Client: The target is a TrkA C-terminal domain-containing protein from Actinomycetes.

Target sequence: MGERVAHRVTGRMLDFIEFEDDYAMVKTRAPAEAVGMPLDQSRLRSKYGVTVVGVKRPGEGFSYATADTVINRGDVVILAGRTSEVERVADLT

Starting minibinder: PSKQEKLELAEVAAQYLKNGKKEDIRIFKASLKYIGVLRGVNVDEYIGDPEKAAARAKELVEQQ

Predicted structure:
């Protein structure tokens, strides 16, 4: 079973856990590339194989993300996918 | 994550058990591991039953 890794901290990455089999989940600020459009139009899954698992608006709780969810600047997201792609997306400005 | 965030993420994660897709089940497992309750959940029992999965995961969060 994977373990929590609390060492890769950037200004946008808030929490990171890596699992066995090259898979990771990260809590991070909304990647700029995905802001302002429905998730299915952001192409995070098609380009990077990264899924937005949940979205948290400022002052609200995490909710389930759908293809129609629009991510806003300032939102926090949970991303899942291959470790390298999750890290790549979390670092985008 | 805080206890409230764990409860929210349990509900979010359960939505990935609506069907038996392998990728979705992986996301569910990863989410439950992230909030610390995967060991208390027999995942196969809840495939197709997100309401029961959410209830079980939330119960485990409350027991932490």
């Amino acid at each position: 079973m994977g373990e929590r890794v609390a060492h890769r901290v950037t200004g946008r990455m808030l929490d990171f856990i890596e699992f066995e089999d090259d898979y990771a989940m990260v809590k991070t600020r909304a990647p700029a590339e995905a802001v302002g459009m429905p998730l299915d139009q952001s192409r995070l899954r098609s380009k990077y194989g990264v899924t937005v698992v949940g979205v948290k608006r400022p002052g609200e709780g995490f909710s389930y993300a759908t293809a129609d969810t629009v991510i806003n600047r300032g939102d926090v997201v949970i991303l899942a996918g291959r470790t390298s792609e999750v890290e790549r997306v979390a670092d985008l400005t | 994550p805080s206890k409230q965030e764990k409860l929210e993420l349990a509900e979010v994660a359960a939505q990935y058990l609506k069907n038996g897709k392998k990728e979705d089940i992986r996301i569910f497992k990863a989410s439950l591991k992230y909030i610390g309750v995967l060991r208390g959940v027999n995942v196969d029992e809840y495939i197709g039953d997100p309401e029961k999965a959410a209830a079980r995961a939330k119960e485990l969060v409350e027991q932490q």

Consultant: Every structure and effect on binding described here comes from computation, not experiment.

Client: The first round is I27W. Binder I27, in helix 2, rests against target T51 and V53. Is predicted binding worse or better?

Consultant: Far worse. The variant has no reliable modelled placement, probably because tryptophan is too bulky to sit against this target strand.

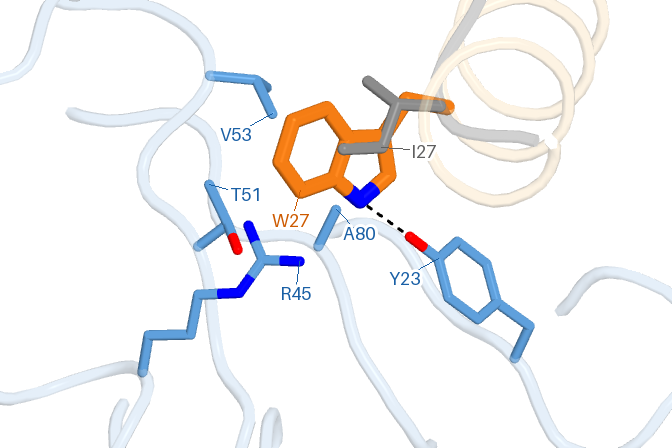
I27W near target T51 and V53, with the old side chain gray, the new one orange and target residues blue. The close-ups each come from a single predicted structure, whose polar contacts are dashed; the text counts only contacts that most of the models share.

Client: In helix 1, Y16 touches target V53 and Y64 and hydrogen-bonds to the V53 backbone. Where does Y16M stand against the current lead?

Consultant: Behind it, as predicted binding goes. Methionine only grazes target T51 and V53. Despite new contacts elsewhere, losing the ring and its hydrogen-bonding hydroxyl seems costly.

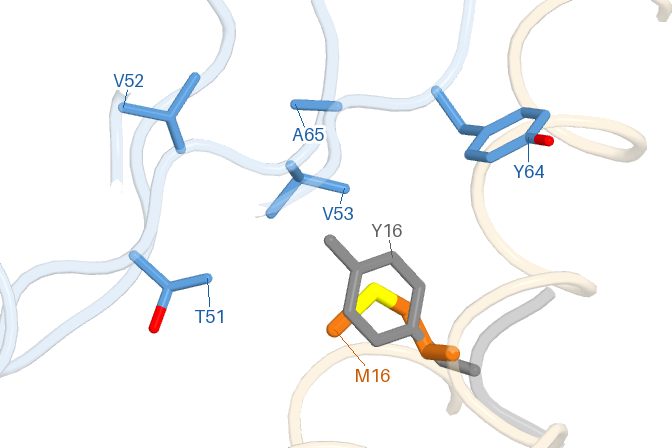
Y16M beside target T51, V53 and Y64.

Client: Binder E8 lies against target G61 and hydrogen-bonds to the backbone of F62. Is E8I expected to bind more strongly or more weakly?

Consultant: Much more weakly. Isoleucine touches target F62 but cannot form that bond, which may anchor helix 1 to this loop.

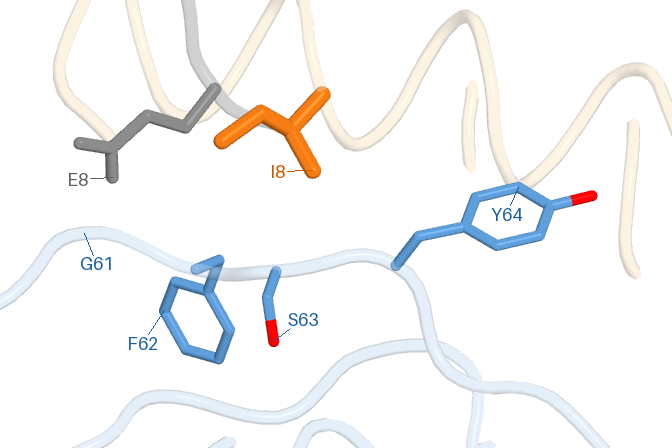
E8I beside target G61 and F62.

Client: Binder Y34 hydrogen-bonds to target D15 and meets I17 and M25. Is modelled binding worse or better with Y34K?

Consultant: Far worse, with no dependable bound arrangement. Lysine could in principle pair with target D15, but its charge probably suits the neighbouring nonpolar surface poorly.

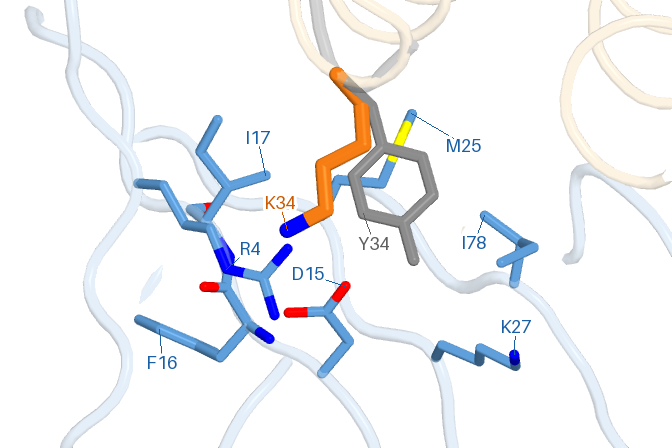
Y34K overlaid on the earlier design's pose, near target D15, I17 and M25.

Client: Next come I27P, S31R and K33M together. On the target, I27 contacts T51 and V53, S31 contacts M25, and K33 contacts M1 and F19. Where does this variant stand?

Consultant: Far behind the current lead, with no convincing predicted pose. Proline may distort helix 2 and arginine may crowd the interface, but their effects cannot be separated.

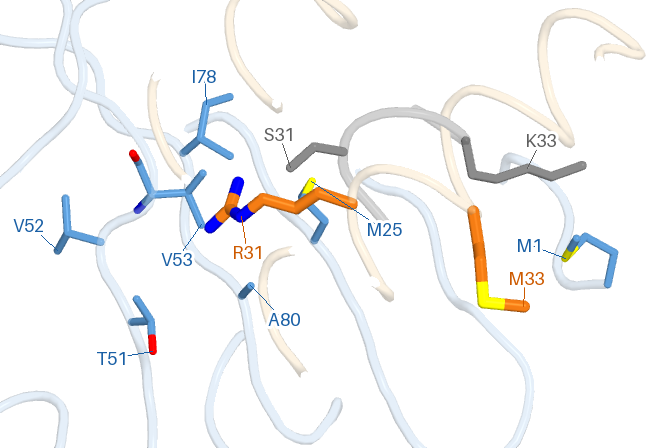
K33M and S31R overlaid on the earlier design's pose, near target M1, M25 and V53.

Client: Binder E5 forms a salt bridge with target K27 and, like binder L9, touches target F62. Binder R26 meets target Y23 and hydrogen-bonds to the D21 backbone. Do E5K, L9A and R26A make a stronger or weaker binder?

Consultant: A much weaker one in the predictions, without a trustworthy pose. Repulsion from target K27 and lost packing around F62 are both plausible causes.

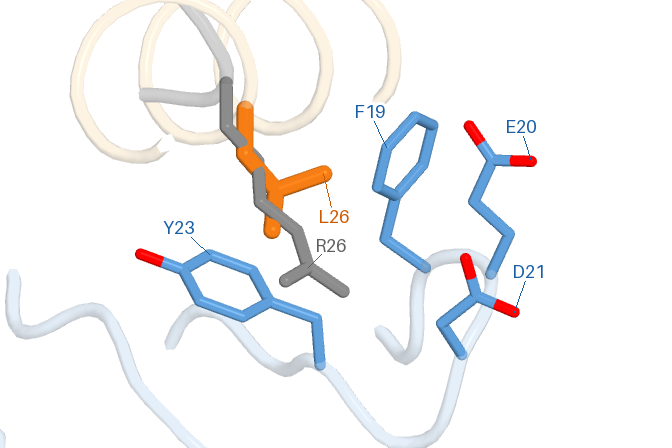
E5K and L9A near target K27, K56 and F62.

Client: One round belongs just ahead of that one: R26L alone, replacing the arginine that contacts target D21 and Y23. Is predicted binding worse or better?

Consultant: Neither; about unchanged. Leucine lies against target F19 and Y23, and other binder residues gain contact with F19. Nonpolar packing apparently offsets the lost hydrogen bond. The current lead keeps R26.

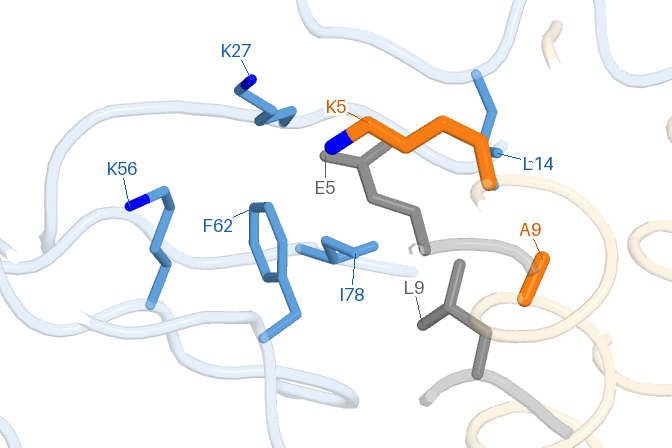
E5K and L9A near target K27, K56, F62 and I78.

Client: Now E8D, V12M and A30M. Binder E8 holds the target's G61–F62 loop, V12 sits among target V53, F62, S63 and Y64, and A30 faces target F19, Y23 and M25. Where does the combination stand?

Consultant: Behind the current lead in modelled binding. D8 only brushes the loop, M12 loses target F62, and M30 additionally reaches target A24 and A80. The larger side chains may ease helix 1 off the loop.

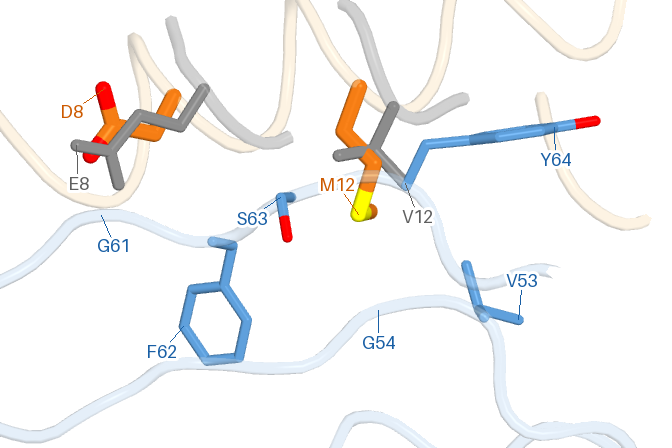
V12M and E8D near target V53, G61, F62 and Y64.

Client: V12I, Q15Y and R26E change that same valine, a glutamine touching target Y64, and the arginine beside target D21 and Y23. Stronger or weaker?

Consultant: Predicted to be much weaker. I12 and Y15 keep their predecessors' partners, but E26 makes no lasting contact and binder Y16 loses target Y64. Repulsion between E26 and target D21 may contribute.

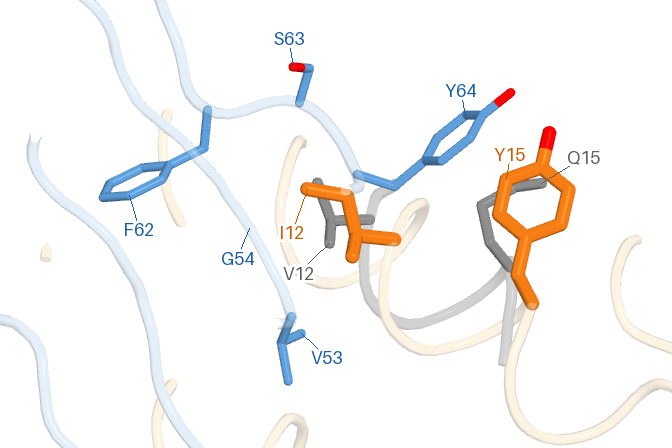
V12I and Q15Y near target V53, F62 and Y64.

Client: Binder L9 touches target F62, R26 meets target D21 and Y23, and the binder's loop residue L38 has no stable partner. Is binding worse or better with L9V, R26M and L38W?

Consultant: Far worse, by the predictions. V9 loses target F62 and scarcely reaches I78, M26 meets target F19 and Y23, and W38 stays unengaged. Since leucine at 26 makes similar contacts harmlessly, suspicion leans toward the other mutations, especially L9V.

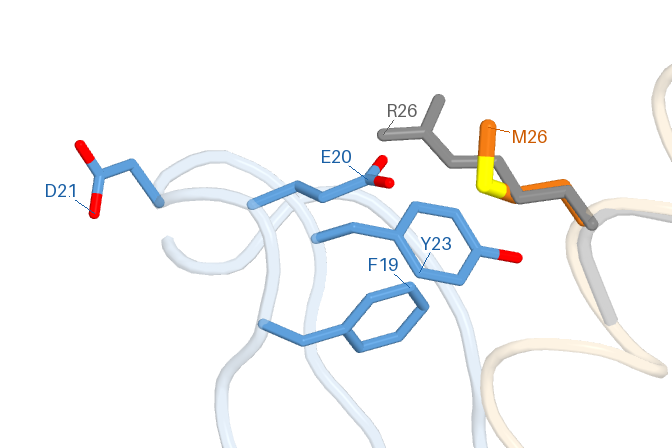
R26M beside target F19, D21 and Y23.

Client: In helix 2, S31 rests on target M25. Where does S31T stand against the current lead?

Consultant: Ahead in predicted binding, so it becomes the current lead. Threonine lightly touches target M25 and V53, while binder E8 gains packing with target F62 and binder A30 loses target M25. An added methyl group may suit this nonpolar spot, though the contacts do not clearly explain the gain.

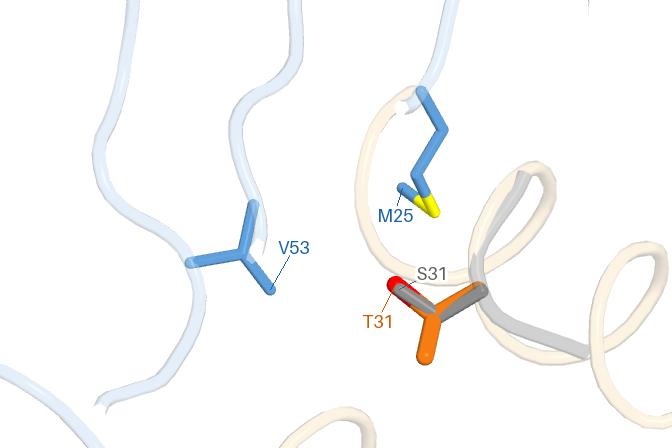
S31T beside target M25 and V53.

Client: On that background come Y16P, R26I and A30Y. Y16 contacts target V53 and Y64, R26 now forms a salt bridge with target D21 while touching Y23, and A30 meets target F19 and Y23. Stronger or weaker?

Consultant: Much weaker, as modelled. P16 retains only target Y64 and I26 only target Y23, although Y30 adds a hydrogen bond to target D21. Proline removes the bond to target V53 and may disrupt helix 1, but is not tested alone.

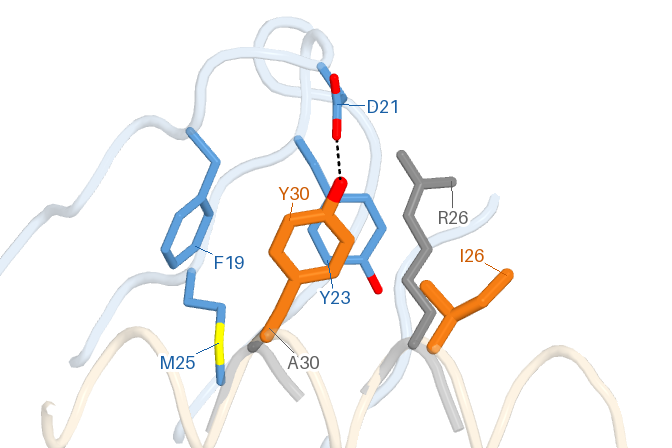
A30Y and R26I near target F19, D21 and Y23.

Client: Is predicted binding worse or better with L9M, replacing the leucine against target F62?

Consultant: Worse. Methionine contacts target I78 instead, binder E8 loses its packing with target F62, and binder R26 approaches the like-charged target R82. Leucine's shape probably holds the loop better.

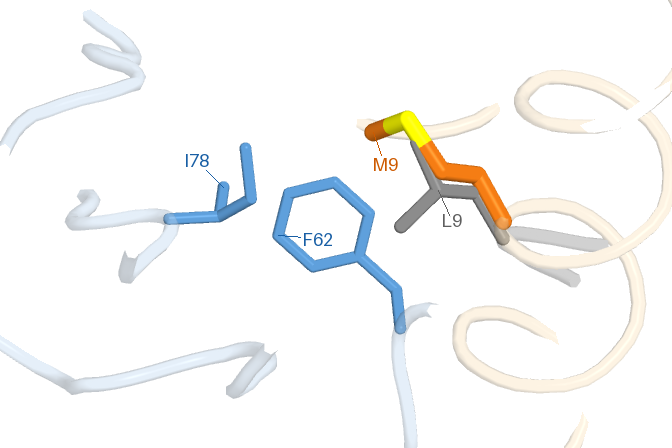
L9M beside target F62 and I78.

Client: Next are K29R, K33A and Y34M. K29 has no lasting contact, K33 now touches target E3 and F19, and Y34 meets target D15, I17 and M25. Where does this variant stand?

Consultant: Ahead in the predictions, and all three mutations join the current lead. R29 brushes target M1, A33 keeps target F19, and M34 gives up the D15 hydrogen bond while contacting target I17, M25 and V26. Binder E5 gains a salt bridge with target K56, and binder A30 regains target M25. Flexible methionine plausibly suits these nonpolar strand residues, but the credit belongs to the set.

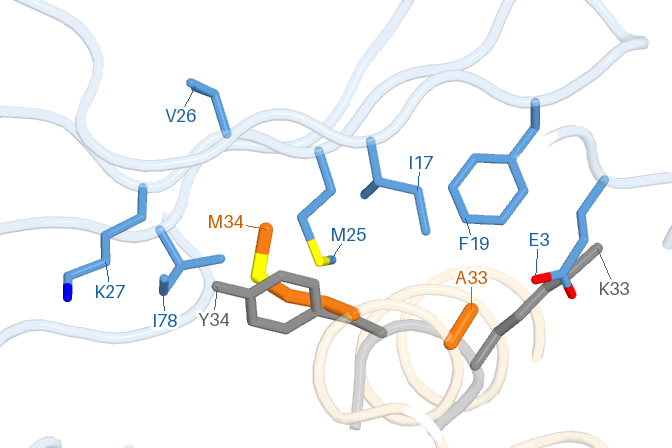
Y34M and K33A near target I17, F19, M25 and V26.

Client: Binder E8 touches target G61 and F62 and bonds to the latter's backbone. Does E8D alone make a stronger or weaker binder?

Consultant: Neither; it is predicted to be about on par. Aspartate preserves those contacts, suggesting the carboxylate matters more than its reach. The current lead keeps E8.

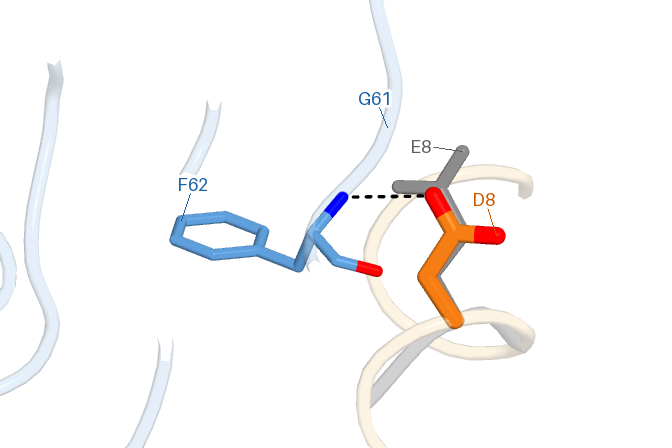
E8D beside target G61 and F62.

Client: In helix 3, Q63 has no persistent target contact. Is modelled binding worse or better with Q63N?

Consultant: Essentially unchanged, probably because asparagine also stays away from the target. The mutation is not carried forward.

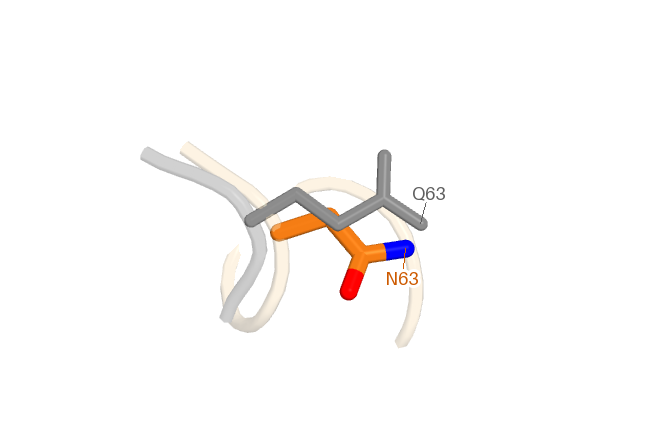
Q63N, with no target residue close enough to draw.

Client: Which design is best overall?

Consultant: The one carrying K29R, S31T, K33A and Y34M. It is predicted to bind better than the start, with a confidently modelled interface.

Final sequence: PSKQEKLELAEVAAQYLKNGKKEDIRIFRATLAMIGVLRGVNVDEYIGDPEKAAARAKELVEQQ

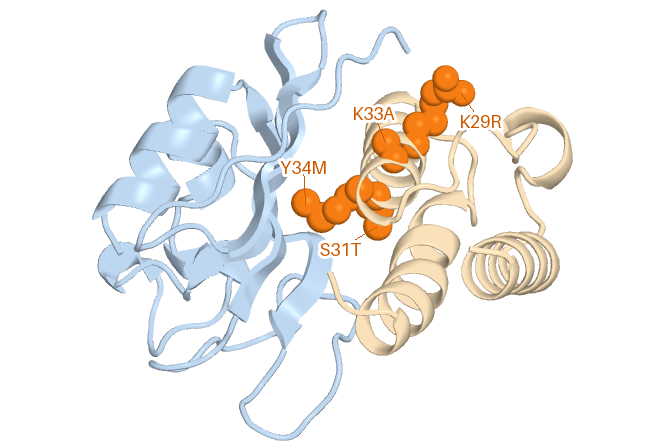
The final complex, with the target pale blue, the binder pale orange and side chains that differ from the start as orange spheres.

Client: What does this target want from a binder?

Consultant: On helix 1, the predictions favor acidic E5 near target K27 and K56, a carboxylate at 8 for the target's F62 backbone, L9 and V12 against target F62, and tyrosine at 16 for target V53 and Y64. Support for E5 and V12 comes only from contacts and combined mutations.

On helix 2, they favor isoleucine at 27 against target T51 and V53, and threonine at 31 beside target M25. Small A30 and A33, with M34, cover the target's nonpolar I17, F19 and M25, though none is isolated as a cause. Position 26 accepts arginine or leucine.

They disfavor great bulk at 27, lysine at 34, replacing L9, and losing the hydrogen bonds at 8 or 16. Less certainly, they argue against helical prolines and like charges facing target K27 or D21.